Mutating an antibody Fv against a bacterial microcompartment domain-containing protein

The target was a bacterial microcompartment domain-containing protein from Eubacteriales.

Target sequence: MAEARIIYNPGKLVMKMFYRKMNQESRKELAERKYDAVGLFQTTVAGVLYYADRVAKTSNVYPVEINGSCPQHIITLAFFGETAAVETAMKMVIQEEKERKNRLI

Starting Fv, with the heavy and light chains each numbered sequentially: VH: QITLKESGPTLVKPTQTLTLTCTFSGFSLSTSNVGISWIRQPPGKALEWLASISSSDEKENNPSLKSRLTVTKDTSKNQVVLTMTNMDPVDTATYYCARFRLYGGPIVMFDVWGQGTLVTVSS VL: DIQMTQSPSSLSTSVGDRVTITCRASQGIYDELAWYQQKPGKAPKLLIYAASTLQSGVASRFSGSGSGTDFTFTISSLQPEDVATYFCQQSDYDPITFGQGTKLEIK

Predicted starting complex, target first:
């Protein structure tokens, strides 16, 4: 189940929800970064690690694994940045996931 | 070297409208994750948050005072303006503007304060 | 509104002593709590945010702990320049609210 969403100019309430699911290091880093969008991508444990590395290396975004009351088998990758950077990262993630699925078939 | 300074009248009469200006330097409200808040402190009493305006123009007013408060910003002048209507002697306080930063998103902390301006409301 | 109750309301102690001030929220606020120092005639100064994170440039003798409803602020060894009033502040619920303060003096 691959869900991909971008939240533009996330509001205070949704940011509280992210904050409560982040570790302290991510909270500190995000406080120092300029962002106005967040990309959300649901994947597996292996996928989260792979795509976190990919988005961090290919776009000016800060990746965060979102945990909480979510099922252990489905994990959300969040990546914060300016709108253009988040859109670029999301296009890459979607394309690579589509290619991965095609190769498995 | 971030600075904030409050300016405006120090004496107002009951029922008059108070207008205070916060002039700041060393940062811009075009930057994400920052904003300006107005906070007051009656003599010998606790601080009371009044209103906030963020770099994204998101505004919030203390619900107990919401109909009396207006906050606006002028990013080109590095100014934020508080307007508070129908002043009463109980509104006598030192009024501060302060920069807030959103630690990890939603946490509001006031990391730089102006020196404050005492506003006395009396007939 | 979230009521922030500080204890004690005032404290007089000696240079070098360990100082402990508590702050209780009327309902859970996670770790969305900050501590401020306000010296007489001056604006507040941020010391600690997110319950336990020391603000840049703040002396290491200051620390904070707690989560949920019960929070503690500590000065490990009181210095003469620490004479001030200390406030806690929550930001989990609107409106943002402050404790009534603890006045710290040296006897």
């Amino acid at each position: 189940m691959a869900e991909a969403r971008i939240i533009y100019n996330p509001g205070k309430l949704v940011m509280k929800m992210f904050y409560r699911k982040m570790n302290q290091e991510s909270r500190k880093e995000l406080a120092e970064r300029k962002y106005d969008a967040v990309g959300l991508f649901q994947t597996t444990v292996a996928g989260v690690l792979y795509y976190a590395d990919r988005v961090a290396k290919t776009s000016n975004v800060y990746p965060v694994e979102i945990n909480g009351s979510c099922p252990q088998h489905i994990i959300t990758l969040a990546f914060f940045g300016e709108t253009a950077a988040v859109e670029t990262a999301m296009k890459m993630v979607i394309q690579e996931e589509k290619e991965r699925k095609n190769r498995l078939i | 070297q971030i600075t904030l300074k409050e300016s405006g009248p120090t004496l107002v009469k009951p029922t008059q409208t108070l207008t205070l200006t916060c002039t700041f330097s060393g940062f811009s409200l075009s930057t994400s994750n920052v904003g300006i808040s107005w906070i007051r402190q009656p003599p010998g009493k606790a601080l009371e948050w009044l209103a906030s305006i963020s770099s994204s123009d998101e505004k919030e007013n203390n619900p107990s005072l919401k109909s009396r408060l207006t906050v606006t910003k002028d990013t080109s002048k590095n100014q934020v303006v508080l307007t508070m209507t129908n002043m009463d002697p109980v509104d006598t306080a030192t009024y501060y503007c302060a920069r807030f930063r959103l630690y990890g998103g939603p946490i509001v902390m006031f990391d730089v304060w102006g020196q404050g301006t005492l506003v006395t409301v009396s007939s | 509104d979230i009521q922030m109750t500080q204890s004690p309301s005032s404290l007089s102690t000696s240079v070098g002593d360990r100082v402990t001030i508590t702050c209780r929220a009327s309902q859970g606020i996670y770790d969305e709590l900050a501590w401020y120092q306000q010296k007489p005639g001056k604006a507040p100064k941020l010391l600690i945010y997110a319950a336990s994170t020391l603000q840049s440039g703040v002396a290491s003798r200051f620390s904070g702990s707690g989560s949920g409803t019960d929070f503690t602020f500590t000065i490990s060894s009181l210095q003469p320049e620490d004479v001030a009033t200390y406030f806690c502040q929550q930001s989990d619920y609107d409106p943002i609210t402050f404790g009534q303060g603890t006045k710290l003096e040296i006897k």

All structures and changes in binding described here were predicted by computation, not measured.

Round 1. The mutation P to F at heavy position 106 was a predicted loss against the starting design, which remained the current lead. In the third heavy-chain binding loop, CDR-H3, the proline had rested against target M15, K16 and Y19 on a helix. The variant could not be placed reliably on the target, so no new contacts were available to explain the loss.

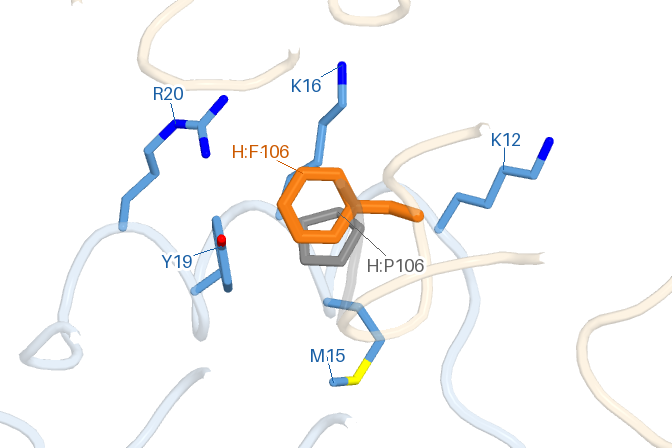
Heavy P to F at position 106, with the old side chain gray, the new one orange, and target residues including M15, K16 and Y19 blue. The close-ups each come from a single predicted structure, whose polar contacts are dashed; some don't hold up in repeat predictions, and the text doesn't count them.

Round 2. With S to R at heavy position 32 and T to N at light position 53, the binder was predicted to outbind the current lead by far, and both mutations were carried forward. In CDR-H1, the serine had only grazed target K34, whereas the longer arginine hydrogen-bonded to the backbone of target P10 and lay against P10 and Y35. Light N53, in CDR-L2, preserved a hydrogen bond to target Q24. Heavy N33 gained a bond to the target A31 backbone, while light D31 lost its salt bridge to target R27. The arginine's reach plausibly helped, but neither mutation was tested alone.

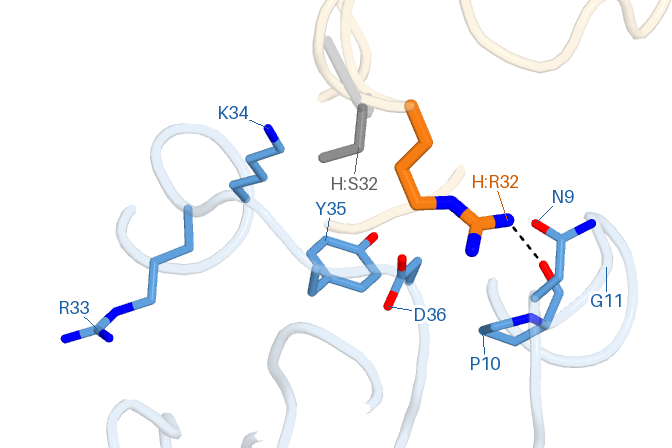
Heavy S to R at position 32, with target P10, K34 and Y35.

Round 3. In the computed complex, the variant with G to F at heavy position 104 and P to F at heavy position 106 bound less favorably than the current lead. The glycine had made a backbone-to-backbone hydrogen bond with target R27. Heavy F104 instead contacted target M15, F18, Y19, M22 and L30, and heavy F106 added target K12, but heavy R32 lost its packing against target P10 and Y35. The added hydrophobic contact apparently did not repay what was disturbed.

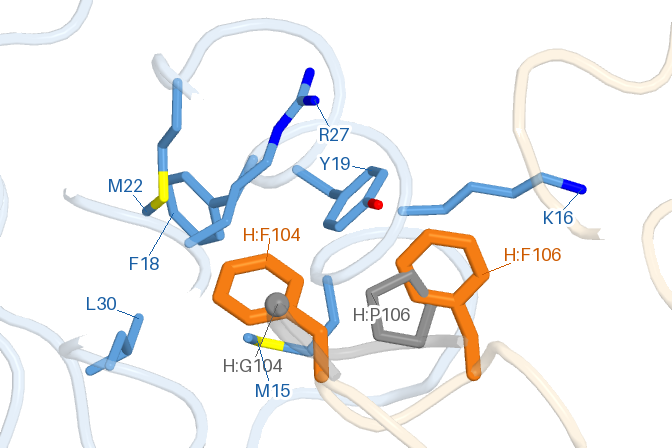
Heavy G to F at position 104 and P to F at position 106, with target M15, F18, Y19 and R27.

Round 4. When G to N at heavy position 104 and I to V at heavy position 107 were modeled, the complex was greatly destabilized. No dependable structure emerged. Glycine's lack of a side chain may have let the loop approach target R27, and valine offered less reach toward target Y19 than isoleucine, but the two effects could not be separated.

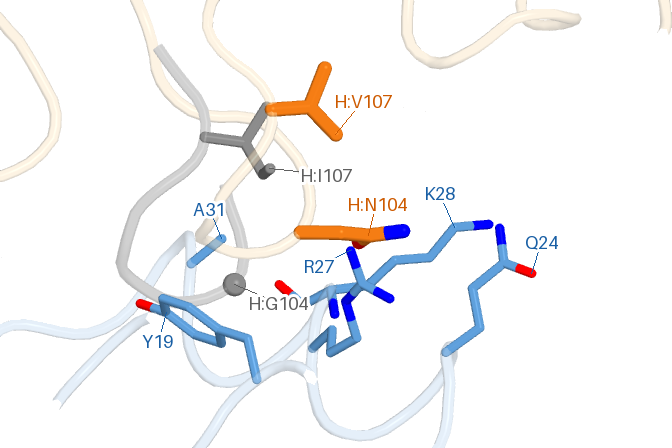
Heavy G to N at position 104 and I to V at position 107, with target Y19 and R27.

Round 5. The predicted outcome for Y to N at heavy position 103 with Y to Q at light position 30 was a large loss. Heavy Y103 had lain against target Y19, R27 and K28, and light Y30, in CDR-L1, against target R20. The variant's placement was uncertain. Aromatic rings offer broad surfaces to long arginine and lysine side chains, which the smaller amides probably could not replace.

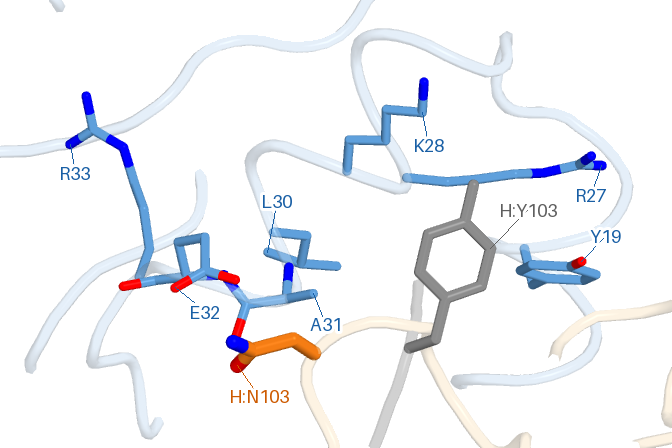
Heavy Y to N at position 103, laid onto the earlier design's pose, with target Y19, R27 and K28.

Round 6. With I to L at heavy position 107, the binder was expected to outbind the current lead, and it took over that role. Both residues packed against target Y19. Light D31 regained its salt bridge to target R27, while light E32 lost one to target R20. Leucine branches farther from the backbone and may have fitted more comfortably, though the contacts did not clearly explain the gain.

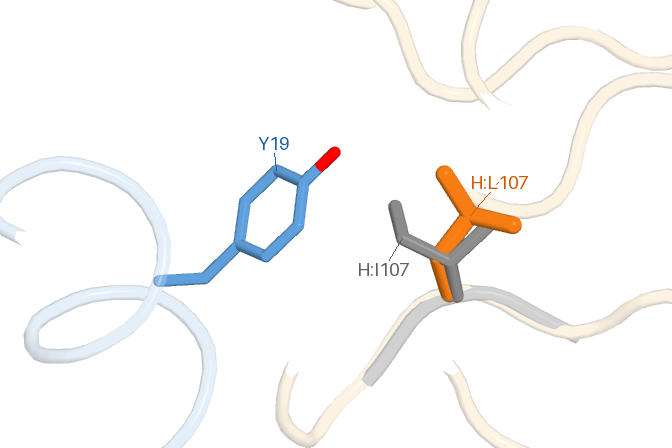
Heavy I to L at position 107, with target Y19.

Round 7. In the modeled complex, the variant with N to M at heavy position 33 and G to D at heavy position 104 bound far less favorably than the current lead. It had no trustworthy bound arrangement. Heavy N33 had hydrogen-bonded to the backbone of target L30, A31 and R33, a job methionine's side chain cannot do. Aspartate may also have crowded the approach to the target R27 backbone.

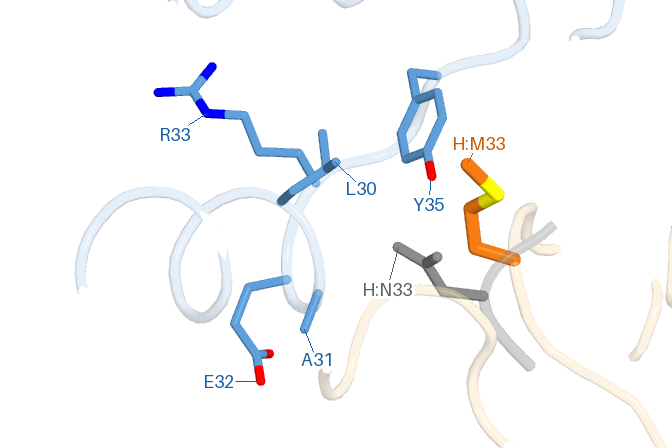
Heavy N to M at position 33, laid onto the earlier design's pose, with target L30, A31 and R33.

Round 8. When S to D at heavy position 30 and L to R at heavy position 102 were modeled, the complex was destabilized. Before and after, these positions only brushed target K34 and A31, respectively, although heavy R32 gained a hydrogen bond to target N9. Neither new charge found a salt-bridge partner on the target, but the contacts offered no clear cause for the loss.

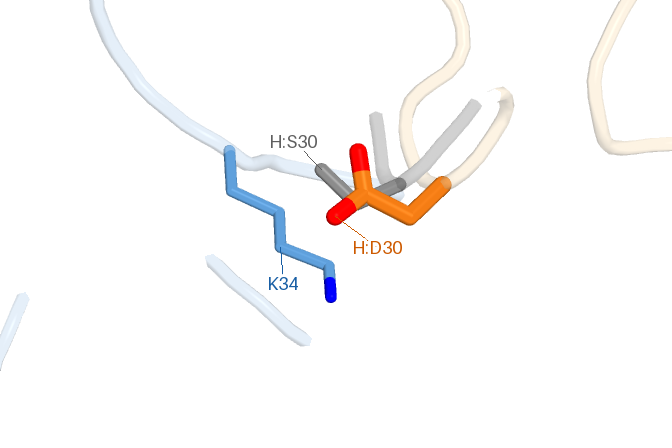
Heavy S to D at position 30, with target K34.

Round 9. Pairing R to H at heavy position 32 with D to N at light position 92 gave a predicted loss. The histidine touched target K34 in place of P10 and Y35, and heavy N33 lost its hold on target A31. In CDR-L3, light N92 kept a backbone hydrogen bond to target K16 but traded salt bridges with K16 and R20 for a hydrogen bond to R20. Shorter reach, lost charge or both could have been responsible.

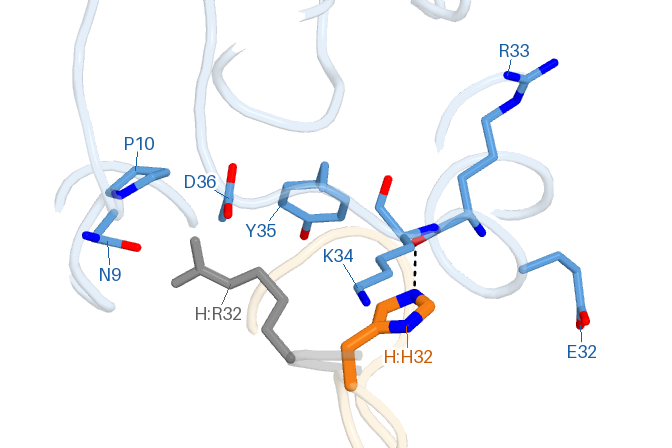
Heavy R to H at position 32, with target P10, K34 and Y35.

Round 10. With T to W at heavy position 31 and E to K at light position 32, the binder was predicted to underperform the current lead. The tryptophan extended threonine's contact with target K34 to target E32 and R33. Light E32 had formed a salt bridge with target K16, whereas the lysine lay against target Y19, close to the positive R20. Light D92 also lost its bridge to that arginine, making charge repulsion a reasonable suspect.

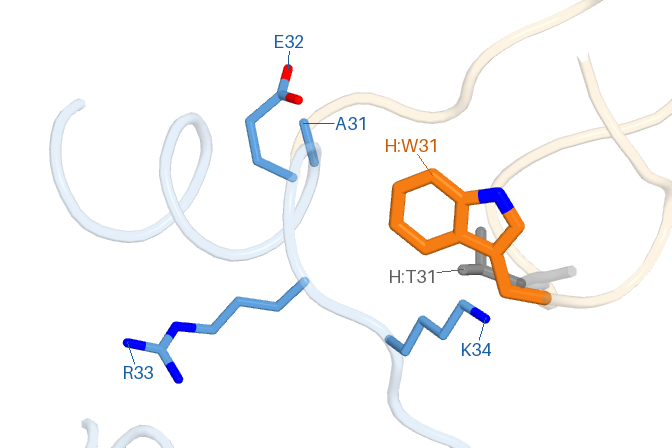
Heavy T to W at position 31, with target E32, R33 and K34.

Round 11. In the computed complex, the variant with P to F at heavy position 106 and V to Y at heavy position 108 bound more favorably than the current lead, and both mutations were kept. The phenylalanine retained contact with target M15, K16 and Y19 and added K12. The tyrosine grazed target K12, where valine had made no lasting contact. Heavy N33 gained a hydrogen bond to target Y35, while it and heavy R101 lost theirs to the target A31 backbone. Since the same phenylalanine had lost in round 1, its effect probably depended on the surrounding sequence.

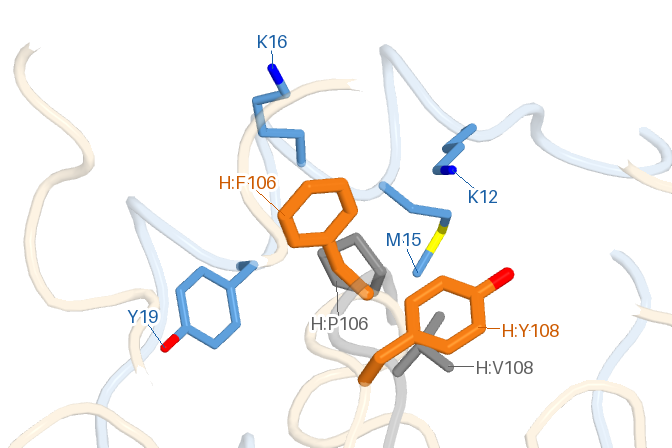
Heavy P to F at position 106 and V to Y at position 108, with target K12, M15, K16 and Y19.

Round 12. When Y to H at light position 30 was modeled, the complex was strongly destabilized. Histidine still packed against target R20 and even added a hydrogen bond, so the local contacts did not explain the result. Farther away, heavy R32 gained contacts while heavy T31 and N33 lost some, suggesting that the binder sat differently.

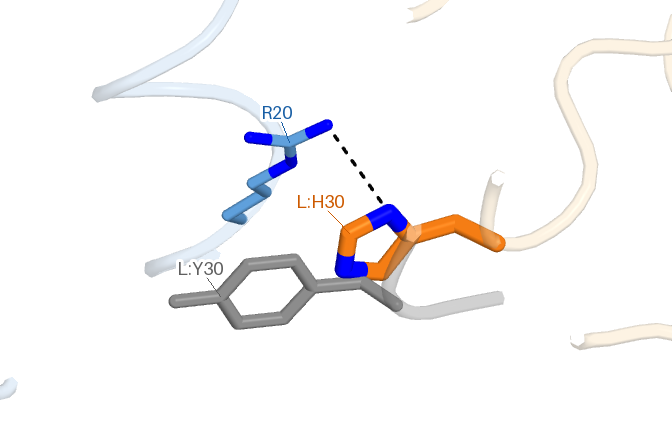
Light Y to H at position 30, with target R20.

Round 13. The predicted outcome for Y to A at heavy position 108 was a wash, and the current lead kept its tyrosine. Alanine gave up the glancing contact with target K12, while hydrogen bonds returned between heavy N33 and target A31 and between light N53 and target Q24. The tyrosine ring therefore seemed unnecessary for maintaining the gain of round 11.

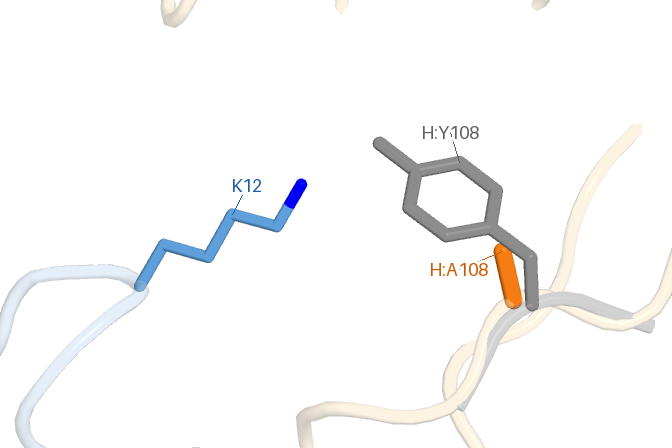
Heavy Y to A at position 108, with target K12.

Round 14. With T to W at heavy position 31 alone, the binder was predicted to roughly match the current lead, so threonine stayed. Tryptophan touched target R33 as well as K34, while heavy N33 exchanged its contacts with target Y35 for a bond to the A31 backbone. This neutral result pointed toward light K32 as the problem in round 10, although the background had since changed.

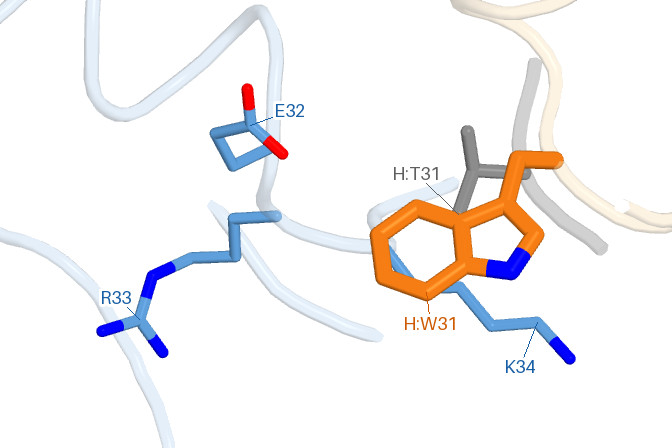
Heavy T to W at position 31, with target E32, R33 and K34.

Round 15. In the modeled complex, the variant with E to W at light position 32 bound much less favorably than the current lead. The glutamate had touched target Y19 and paired with target R20. No reliable structure was obtained for tryptophan, which removed the charge and may have been too bulky. Together with round 10, this suggested a preference for an acid here.

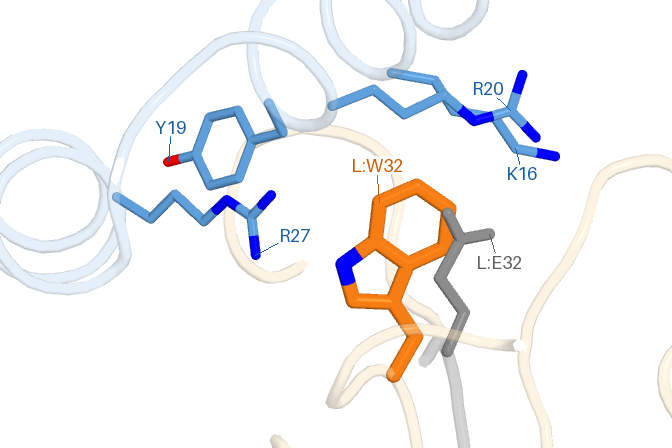
Light E to W at position 32, with target K16, Y19 and R20.

Round 16. When A to I at light position 50 was modeled, the complex was severely destabilized. This CDR-L2 alanine had only skimmed target Y19, and the variant could not be positioned with confidence. With several binder residues already surrounding that tyrosine, there may have been no room for a branched side chain. Faint contact need not mean spare space.

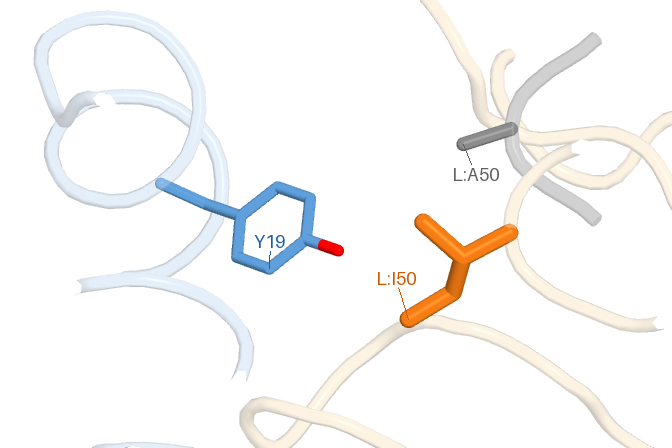
Light A to I at position 50, with target Y19.

Round 17. The mutation F to V at heavy position 106 came out about even in predicted binding, and the current lead kept phenylalanine. Valine lost target K12 but still covered M15, K16 and Y19, while light E32 switched its salt bridge from target R20 to K16. A smaller hydrophobic side chain apparently sufficed in this background.

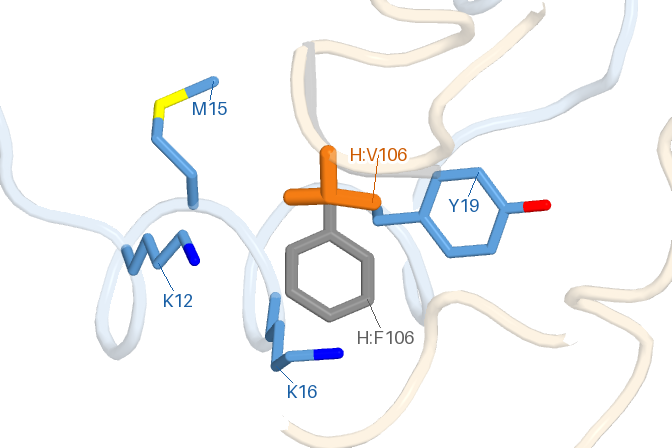
Heavy F to V at position 106, with target K12, M15, K16 and Y19.

Round 18. With Y to M at light position 30 and N to S at light position 53, the binder was predicted to fall far short of the current lead. Methionine still lay against target R20, serine lost asparagine's faint contact with target Q24, and heavy N33 no longer packed against target A31. These small changes hardly explained so large a loss, though it echoed the earlier replacements of light Y30.

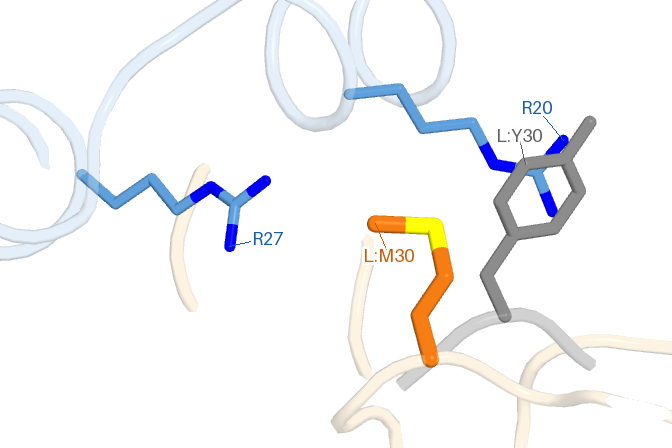
Light Y to M at position 30, with target R20 and R27.

The best design was that of round 11. Its heavy chain carried S to R at position 32, P to F at 106, I to L at 107 and V to Y at 108, and its light chain T to N at 53. It was predicted to bind far better than the starting design, with moderate confidence in the modeled interface.

Final sequence: VH: QITLKESGPTLVKPTQTLTLTCTFSGFSLSTRNVGISWIRQPPGKALEWLASISSSDEKENNPSLKSRLTVTKDTSKNQVVLTMTNMDPVDTATYYCARFRLYGGFLYMFDVWGQGTLVTVSS VL: DIQMTQSPSSLSTSVGDRVTITCRASQGIYDELAWYQQKPGKAPKLLIYAASNLQSGVASRFSGSGSGTDFTFTISSLQPEDVATYFCQQSDYDPITFGQGTKLEIK

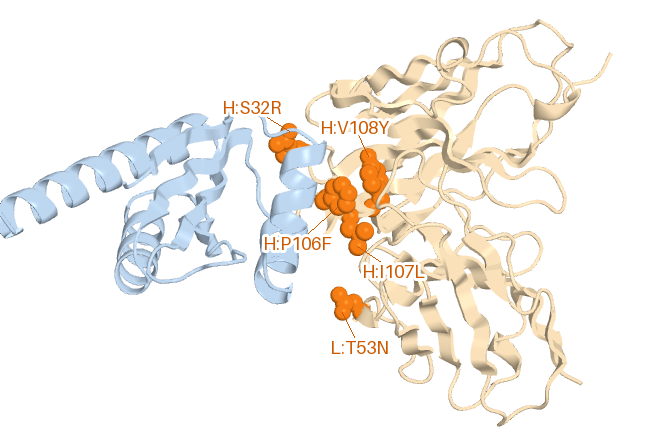
The final complex, with the target pale blue, the binder pale orange and the side chains that differ from the start as orange spheres.

Against this target, the predictions favored acids facing its basic helical residues: heavy E60 and light D94 at target K12, light D92 and E32 at target K16 and R20, and light D31 at target R27. Heavy R101 supplied the opposite pairing with target E32. Around target Y19 they favored aromatic heavy Y103, leucine at heavy 107 and, in the final background, phenylalanine or valine at heavy 106. Tyrosine was preferred at light 30, against target R20. The target's exposed backbone appeared to suit hydrogen-bond donors, with the long heavy R32 reaching target P10 and the amide of heavy N33 meeting target L30 and R33.

Heavy positions 31 and 108 tolerated large changes in size, and extra contacts alone did not ensure better predicted binding. The predictions argued against enlarging light A50, removing the acid at light 32 or replacing light Y30. They also favored keeping glycine at heavy 104, although its replacements were only tried alongside other mutations.